Side-chain replacements at the interface of a nanobody with a tetratricopeptide repeat protein

The target was a tetratricopeptide repeat protein from Streptomycetaceae: MAAVQEAVEIRRALTKTNPDAHLPNLASALHNLSIDLGEMGRREEGLTAVREAVSHYRVLANANPHLFGPALQRSLDVTAWLEGLEP

The starting binder was a nanobody (VHH): EVQLVESGGGLVQAGGSLRLSCAASGRTSSLSAMGWFRQAPGKERTFVARISLRFGNTYYADSVKGRFTISRDNAKNTVYLQMNSLKPEDTAIYYCAARKSGAAVGEFAYWGQGTQVTVSS

In silico complex, binder last:
């Protein structure tokens, strides 16, 4: 968990300096973090992470739908799964 | 109860490849993840790779990223570790492990007996 959270923070910092180069990696890290959180039963933290991932994937998929559309859909599927968990 | 059985270990020259398999049996529906750990002689067991069983997302130790690929076959409750570009430093006993739903990310409850991988120079 700490390593996954640290990876998100590193990628967030990189994205601030060069968004085009690093936004896909940030979105991917948030997606993965959300699944780990959900599997641990930390539903609300998972939802926060995946909703951020979805917001980034919407931007990426708008620019390149073939490359990022599948990733957007996977994050939407995770969102639906987490919303179905009991609080 | 969950039982894990590894296979596919052996001796290989540096630069070569091996594929490990881990078959899970028993109450496998309670598992959230499966993964691989390794233990070199005289060293602590360390993480190699894991895969979430629901969504298939994967995680790798930095030392194997780009060379090893974890995958799964949910129809058979089997996970695989494809090990490419092997180095002598990869020599270890490789253990399959499984995590229960709700457990912490690093908390693996079930372990196999291990399979030896030896990489000669």
């Amino acid at each position: 968990m700490a390593a996954v959270q640290e990876a998100v923070e590193i990628r967030r910092a990189l994205t601030k300096t060069n968004p085009d180069a690093h936004l896909p990696n940030l979105a991917s890290a948030l997606h993965n973090l959300s699944i780990d959180l959900g599997e641990m039963g930390r539903r609300e933290e998972g939802l926060t992470a995946v909703r951020e991932a979805v917001s980034h994937y919407r931007v990426l998929a708008n620019a390149n739908p073939h490359l990022f559309g599948p990733a957007l859909q996977r994050s939407l599927d995770v969102t639906a799964w987490l919303e179905g968990l009991e609080p | 109860e969950v039982q894990l059985v590894e296979s596919g270990g052996g001796l290989v020259q540096a630069g070569g490849s091996l594929r490990l398999s881990c078959a899970a049996s028993g109450r496998t529906s309670s598992l959230s993840a499966m993964g691989w750990f390794r233990q070199a002689p005289g060293k602590e067991r360390t993480f190699v790779a894991r895969i979430s069983l629901r969504f298939g997302n994967t995680y790798y130790a930095d030392s194997v990223k780009g060379r090893f690929t974890i995958s799964r076959d949910n129809a058979k409750n089997t996970v695989y570790l494809q090990m490419n570009s092997l180095k002598p430093e990869d020599t270890a006993i490789y253990y399959c492990a499984a995590r229960k739903s709700g457990a912490a990310v690093g908390e693996f409850a079930y372990w196999g007996q291990g399979t030896q991988v030896t990489v000669s120079s």

The site lay mostly on helices and combined the target's acidic Asp36 and Glu39 with nonpolar surface from Ile35, Met40, Val78 and Trp81. Both chains are numbered sequentially, without an antibody scheme. All structures and binding effects described here were inferred by computation, and none was observed experimentally. Each variant was made from the parent sequence, meaning the best binder up to that point, and only improvements were carried forward.

Ser52Ile replaced a CDR2 serine that was hydrogen-bonded to target Glu39. With this replacement, affinity was predicted to decrease. Isoleucine rested against Glu39 but had no hydroxyl to offer it, and the binder shifted. Its Arg50 switched salt-bridge partners from target Asp36 to Glu39, while its Arg54 left target Trp81 for Asp77. The serine probably helped to hold the binder in register.

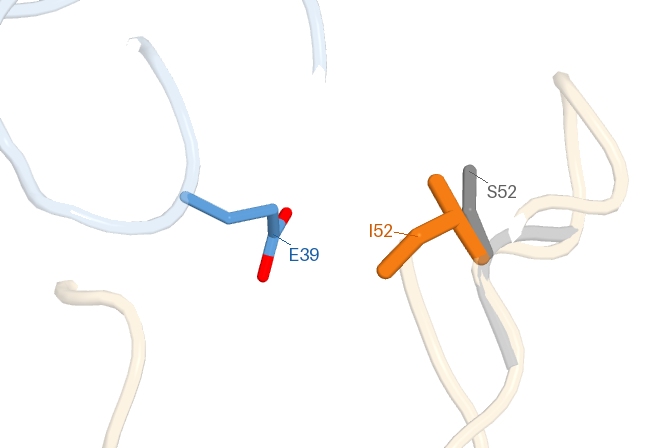
Ser52Ile beside target Glu39, with the earlier binder laid onto the new pose; the old side chain is gray, the new one orange and the target blue. Each close-up shows one of several predicted models, with close polar atoms joined by dashes; some don't hold up in repeat predictions, and the text doesn't count them.

In CDR1, Ser32Ala altered a residue lying against target Glu39. What followed was an enhancement of predicted binding, and Ala32 entered the parent sequence. Alanine kept the same contact, so the contacts did not explain the gain. Possibly a hydroxyl that made no hydrogen bond to the target had been costly to bury.

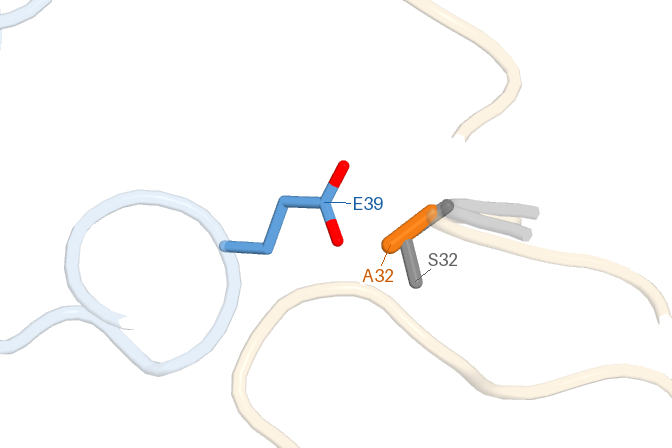
Ser32Ala beside target Glu39.

Tyr59Arg exchanged a CDR2 tyrosine that touched target Val4 and Asn32 and formed hydrogen bonds to Asp36 and the Asn32 backbone. The computed result was a setback. Arginine retained only the Val4 contact and formed no salt bridge with Asp36. The rigid ring had presumably positioned its hydroxyl in a way that a flexible, charged chain could not imitate.

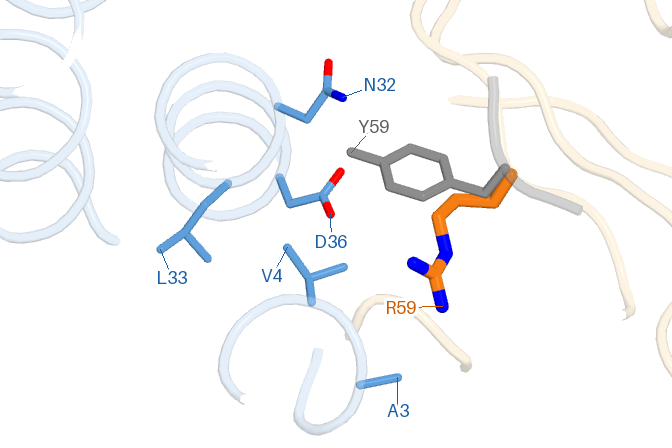
Tyr59Arg among target Val4, Asn32 and Asp36.

Phe55Leu and Ala104Val were introduced together. The CDR2 phenylalanine had rested on target Ile35, Val78 and Trp81, while the CDR3 alanine only grazed target Met40. The prediction was a much worse binder, which could not be placed reliably on the target. Either lost aromatic surface or crowding by valine could have been responsible.

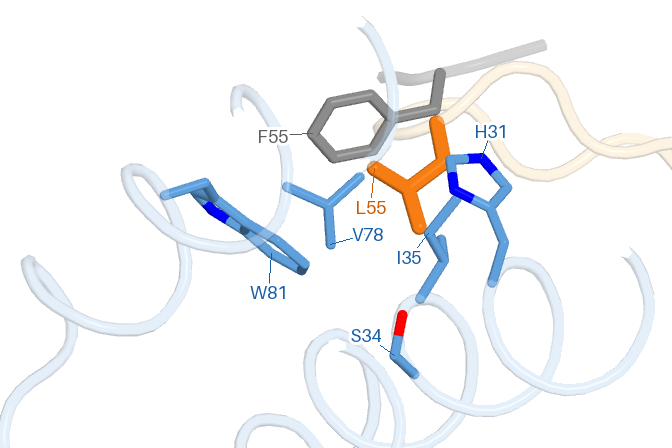
Phe55Leu near target Ile35, Val78 and Trp81, with the double variant laid onto the earlier pose.

Val105Pro changed a CDR3 residue in contact with target Met1, Asp36 and Met40. The modelled interaction was undermined. Proline reached the same three residues, so the cause may have lain in the backbone, where its ring restricts rotation and removes an amide hydrogen.

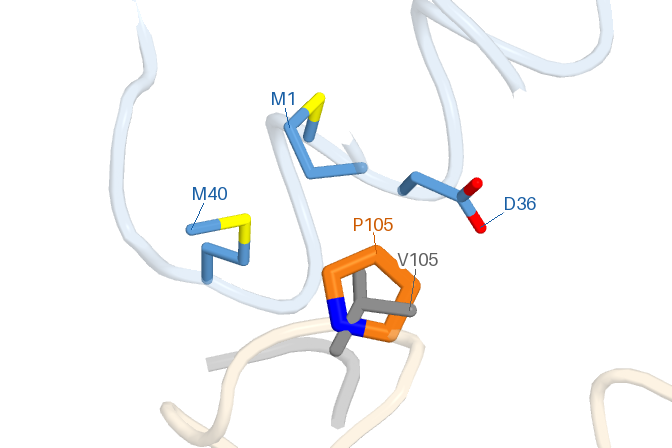
Val105Pro with target Met1, Asp36 and Met40.

Phe55Leu was next made alone, removing the ring that covered target Ile35, Val78 and Trp81. Against the parent sequence, predicted binding was far weaker. Again no dependable arrangement emerged, showing that this replacement was damaging even without Ala104Val. Leucine is hydrophobic too, but was probably too small to span the patch.

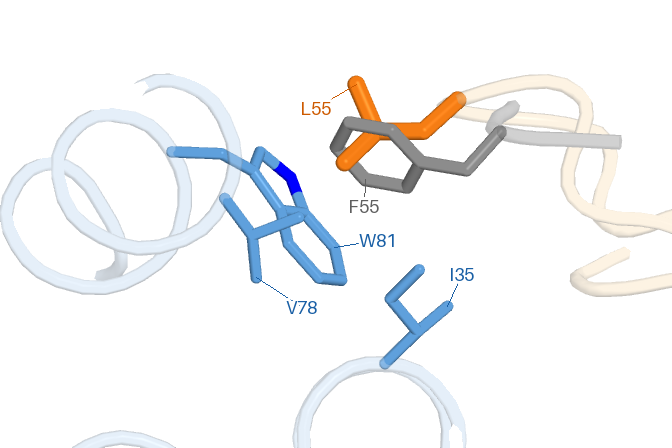
Phe55Leu with target Ile35, Val78 and Trp81.

Phe55Trp was paired with Val105Leu, altering both the ring on target Ile35, Val78 and Trp81 and the side chain on target Met1, Asp36 and Met40. Affinity was expected to increase, and both replacements joined the parent sequence. Tryptophan kept the earlier partners and added target Asp77, while leucine kept those of valine. Broader coverage by the indole was a plausible explanation, although neither replacement was tested alone.

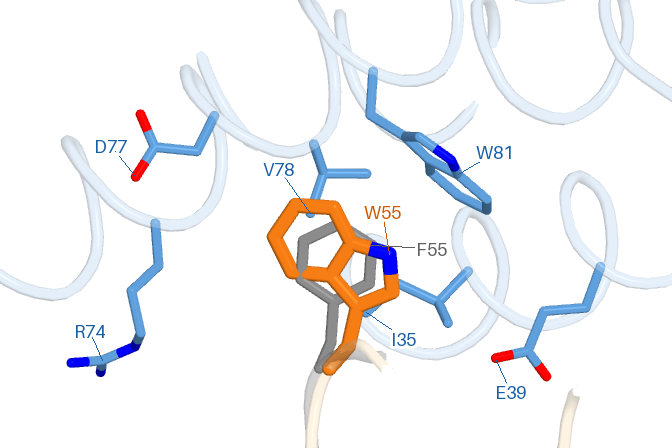
Phe55Trp among target Ile35, Asp77, Val78 and Trp81.

CDR3 was then changed by Ala103Pro and Leu105Phe. The alanine had lightly brushed target Glu39 and Met40, and the leucine had lain on Met1, Asp36 and Met40. A severe impairment of predicted binding followed, with no well-defined complex. Proline may have distorted the loop, or phenylalanine may have exceeded the available space.

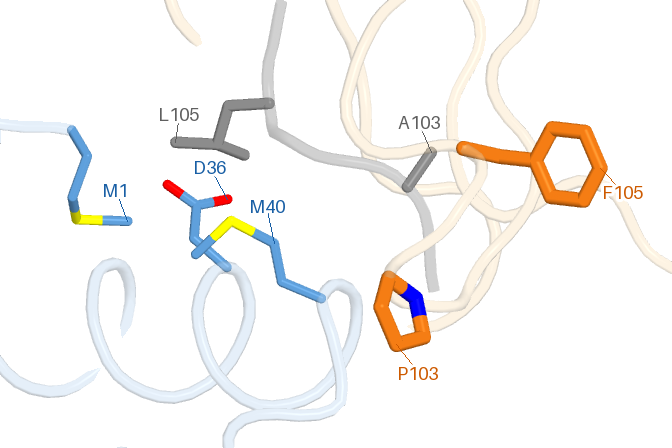
Leu105Phe and Ala103Pro near target Met1, Asp36 and Met40, with the variant laid onto the earlier pose.

Ser52Asn and Asn57Phe replaced two CDR2 residues, the first hydrogen-bonded to target Glu39 and the second touching target Ile35. In the model this was a major setback, and the binder's position became uncertain. Both side chains grew, so a misplaced hydrogen-bond donor and a clash from the ring were each possible.

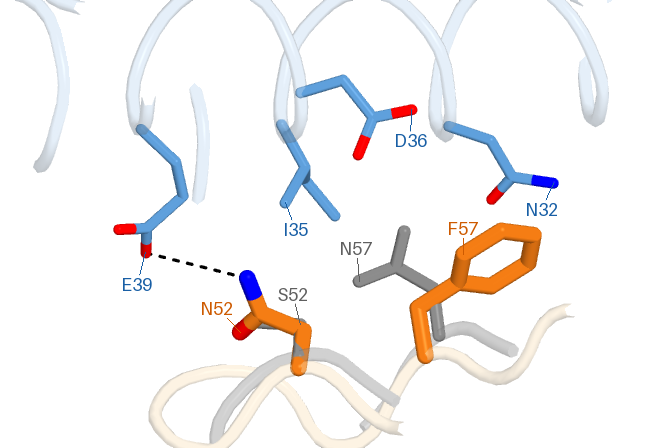
Asn57Phe and Ser52Asn with target Asn32, Ile35, Asp36 and Glu39.

Gly102Asn added a side chain to a CDR3 residue whose backbone formed a hydrogen bond with the backbone of target Glu39. This gave a worse predicted binder. The bond survived, and asparagine even gained a contact with target Gly41. The loop may have relied on the small size or conformational freedom of glycine, at a cost that the extra contact did not repay.

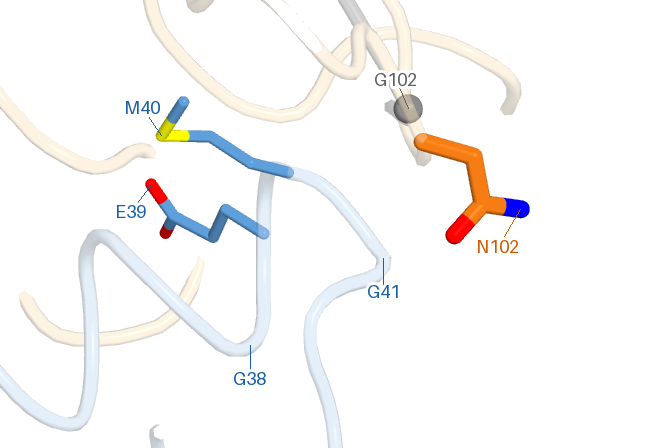
Gly102Asn beside target Glu39, Met40 and Gly41.

Arg99Asn was combined with the reversion Leu105Val. The CDR3 arginine had formed a salt bridge with target Glu39, and the leucine had touched target Met1, Asp36 and Met40. Together they greatly undermined the computed interaction. Asparagine made no persistent contact with the target, and valine no longer reached Met1. Loss of the charge pair was a likely contributor, but its share could not be separated.

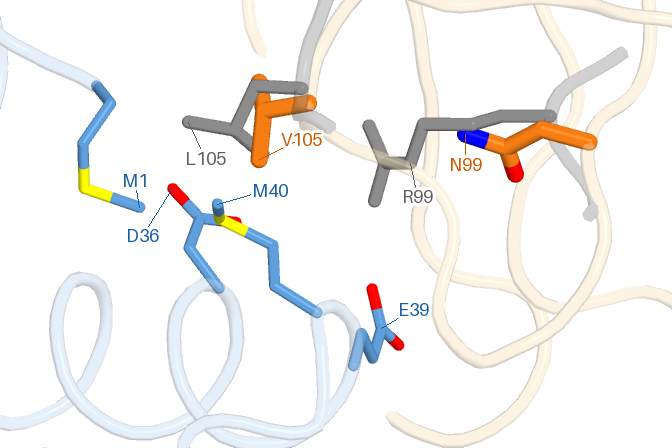
Leu105Val and Arg99Asn with target Met1, Asp36, Glu39 and Met40.

Arg99Lys changed only the arginine bridging to target Glu39, and preserved its charge. Relative to the parent sequence, binding was predicted to be far weaker. Lysine made only glancing contact with target Glu39 and Met40, and the salt bridge disappeared. Positive charge alone thus seemed insufficient without the reach and hydrogen-bonding geometry of the guanidinium group.

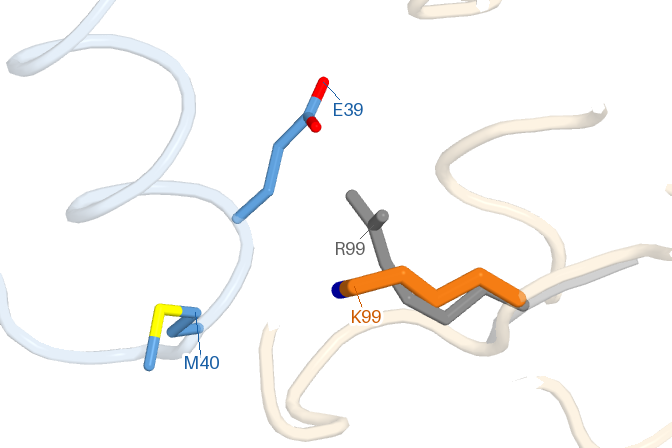
Arg99Lys beside target Glu39 and Met40.

Trp55Met and Gly102Lys replaced the indole on target Ile35, Asp77, Val78 and Trp81 and the glycine bonded to the target backbone at Glu39. Affinity was expected to fall sharply, and no trustworthy binding geometry was found. Either could have contributed, since earlier variants had suggested preferences for a ring at binder position 55 and for glycine at 102.

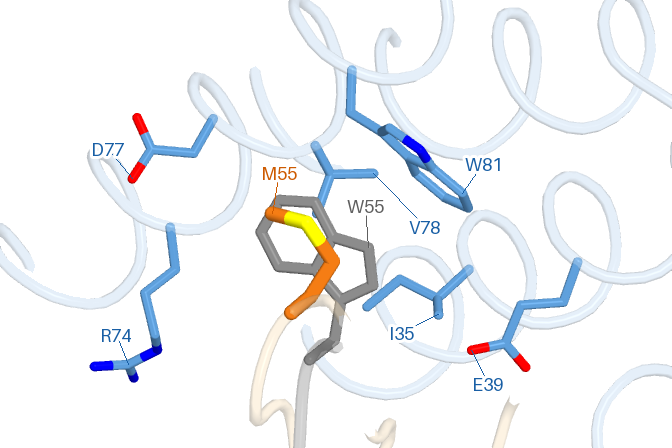
Trp55Met among target Ile35, Asp77, Val78 and Trp81.

Gly102Tyr was a single replacement at the same backbone link to target Glu39. It brought a large impairment in modelled binding, and the binder could not be positioned with any certainty. That tyrosine fared worse than asparagine was consistent with limited room where the two backbones met.

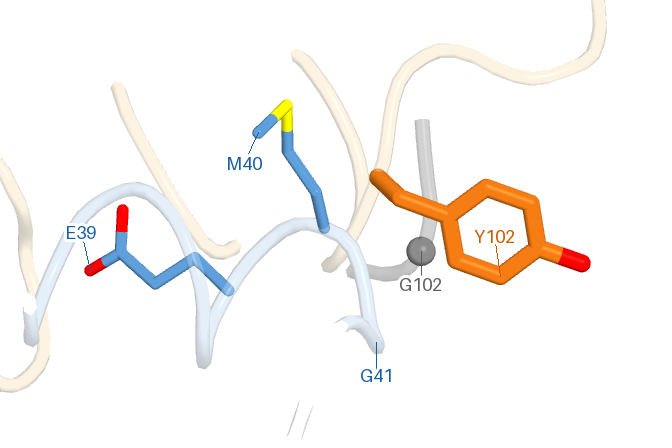
Gly102Tyr near target Glu39, Met40 and Gly41, with the variant laid onto the earlier pose.

Ser52Gly removed the side chain that donated a hydrogen bond to target Glu39. The prediction amounted to a large setback. Glycine held no lasting contact with the target and may also have loosened CDR2. Since both isoleucine and glycine were disfavored, the position appeared to need a small residue bearing a hydroxyl.

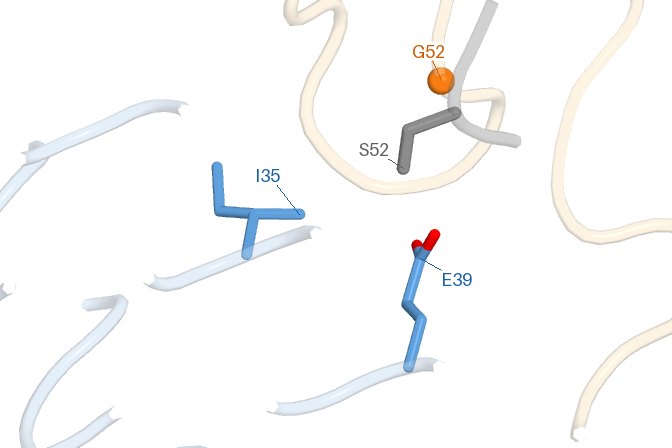
Ser52Gly with target Ile35 and Glu39.

Arg54Glu reversed the charge of a CDR2 residue lying against target Trp81. The result was a much worse binder by computation. The nanobody adopted a different pose, in which the glutamate formed a salt bridge with target Arg11. An acid was probably unwelcome near the acidic original site, and the new bridge did not compensate.

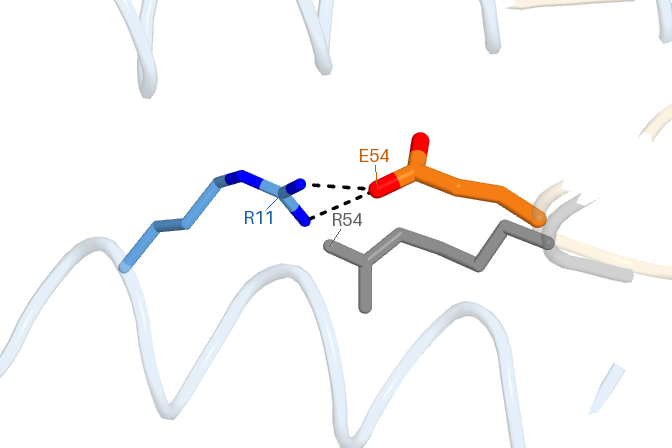
Arg54Glu with target Arg11, with the earlier binder laid onto the new pose.

Ser101Tyr enlarged a CDR3 residue that had scarcely reached target Glu39. The predicted interaction was reinforced, and Tyr101 was taken into the parent sequence. Tyrosine now lay against Glu39, so the gain probably came from turning a marginal contact into real packing. Bulk was accommodated here, unlike at the adjacent binder Gly102.

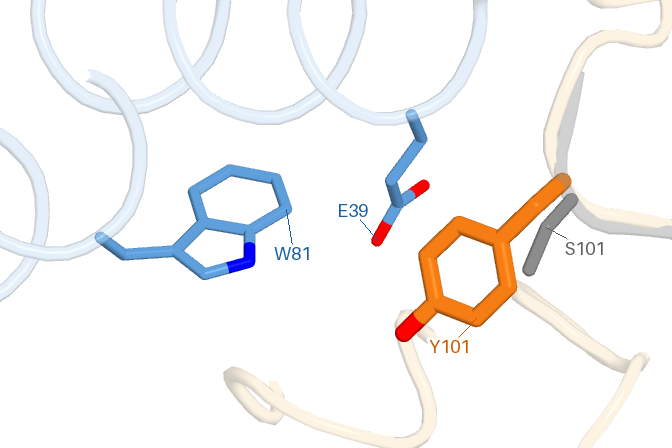
Ser101Tyr with target Glu39 and Trp81.

Arg54Lys and Tyr101Glu changed the residues resting on target Trp81 and Glu39, respectively. Compared with the parent sequence, modelled binding was weaker. Lysine stayed on Trp81, whereas the glutamate hardly touched Glu39. Lost ring packing and repulsion between the acids offered one explanation, though a cost from lysine could not be excluded.

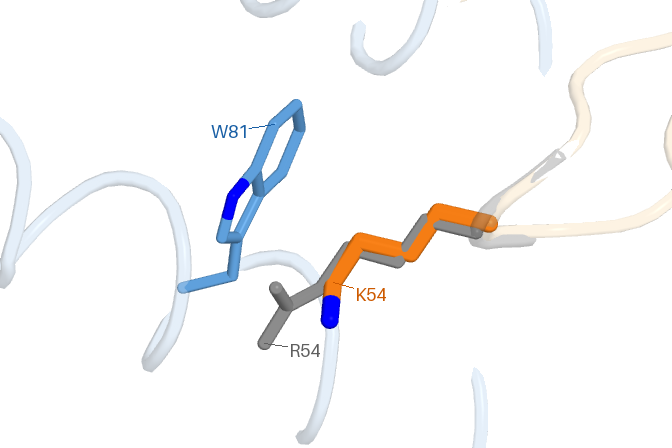
Arg54Lys beside target Trp81.

Asn57Asp put a negative charge on the CDR2 residue touching target Ile35. With it, affinity was predicted to decrease. Aspartate kept that contact and added a hydrogen bond to target His31, while binder Arg50 gained bonds to target Asn32 and binder Phe47 met target Ala3. However, binder Tyr59 lost its hydrogen bonds to target Asn32 and Asp36, as well as its packing on Asp36. Those losses, perhaps with the added charge, apparently outweighed the gains.

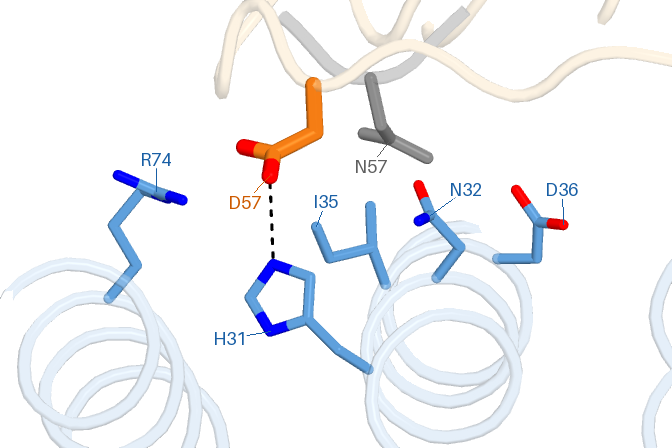
Asn57Asp among target His31, Asn32, Ile35 and Asp36.

The best design overall carried Ser32Ala, Phe55Trp, Ser101Tyr and Val105Leu: EVQLVESGGGLVQAGGSLRLSCAASGRTSSLAAMGWFRQAPGKERTFVARISLRWGNTYYADSVKGRFTISRDNAKNTVYLQMNSLKPEDTAIYYCAARKYGAALGEFAYWGQGTQVTVSS

It was predicted to bind far better than the starting nanobody, and its interface was modelled with confidence.

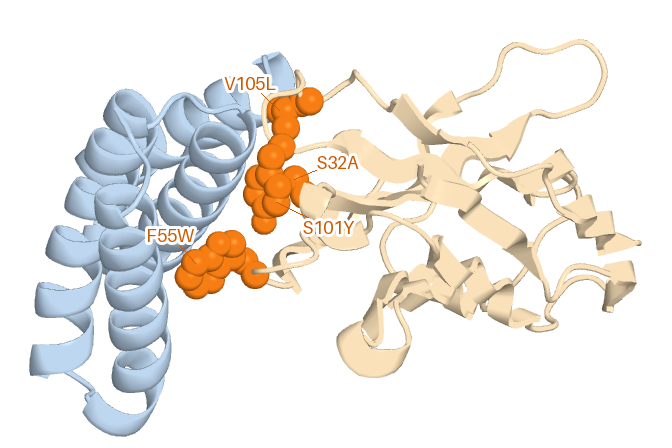
The final complex, with the target pale blue, the binder pale orange and the side chains that differ from the start as orange spheres.

The predictions favored a binder that surrounded target Glu39, using Arg99 for a salt bridge, Ser52 for a side-chain hydrogen bond, Gly102 for a backbone bond, and Ala32 and Tyr101 for packing. Target Asp36 was held by binder Arg50 and Tyr59. The target's nonpolar patch of Ile35, Val78 and Trp81 was best served by a large aromatic residue at binder position 55, flanked by Arg54 and a neutral Asn57. An aliphatic side chain at binder position 105, leucine in the best design, suited target Met1 and Met40.

The predictions disfavored losing the ring at binder position 55, adding a side chain at 102, placing proline at 105, and introducing acids at 54, 57 or possibly 101. Even the conservative Arg99Lys was costly, and new contacts were no benefit when established hydrogen bonds were given up for them. The favored replacements all left the polar network intact and adjusted the packing around it.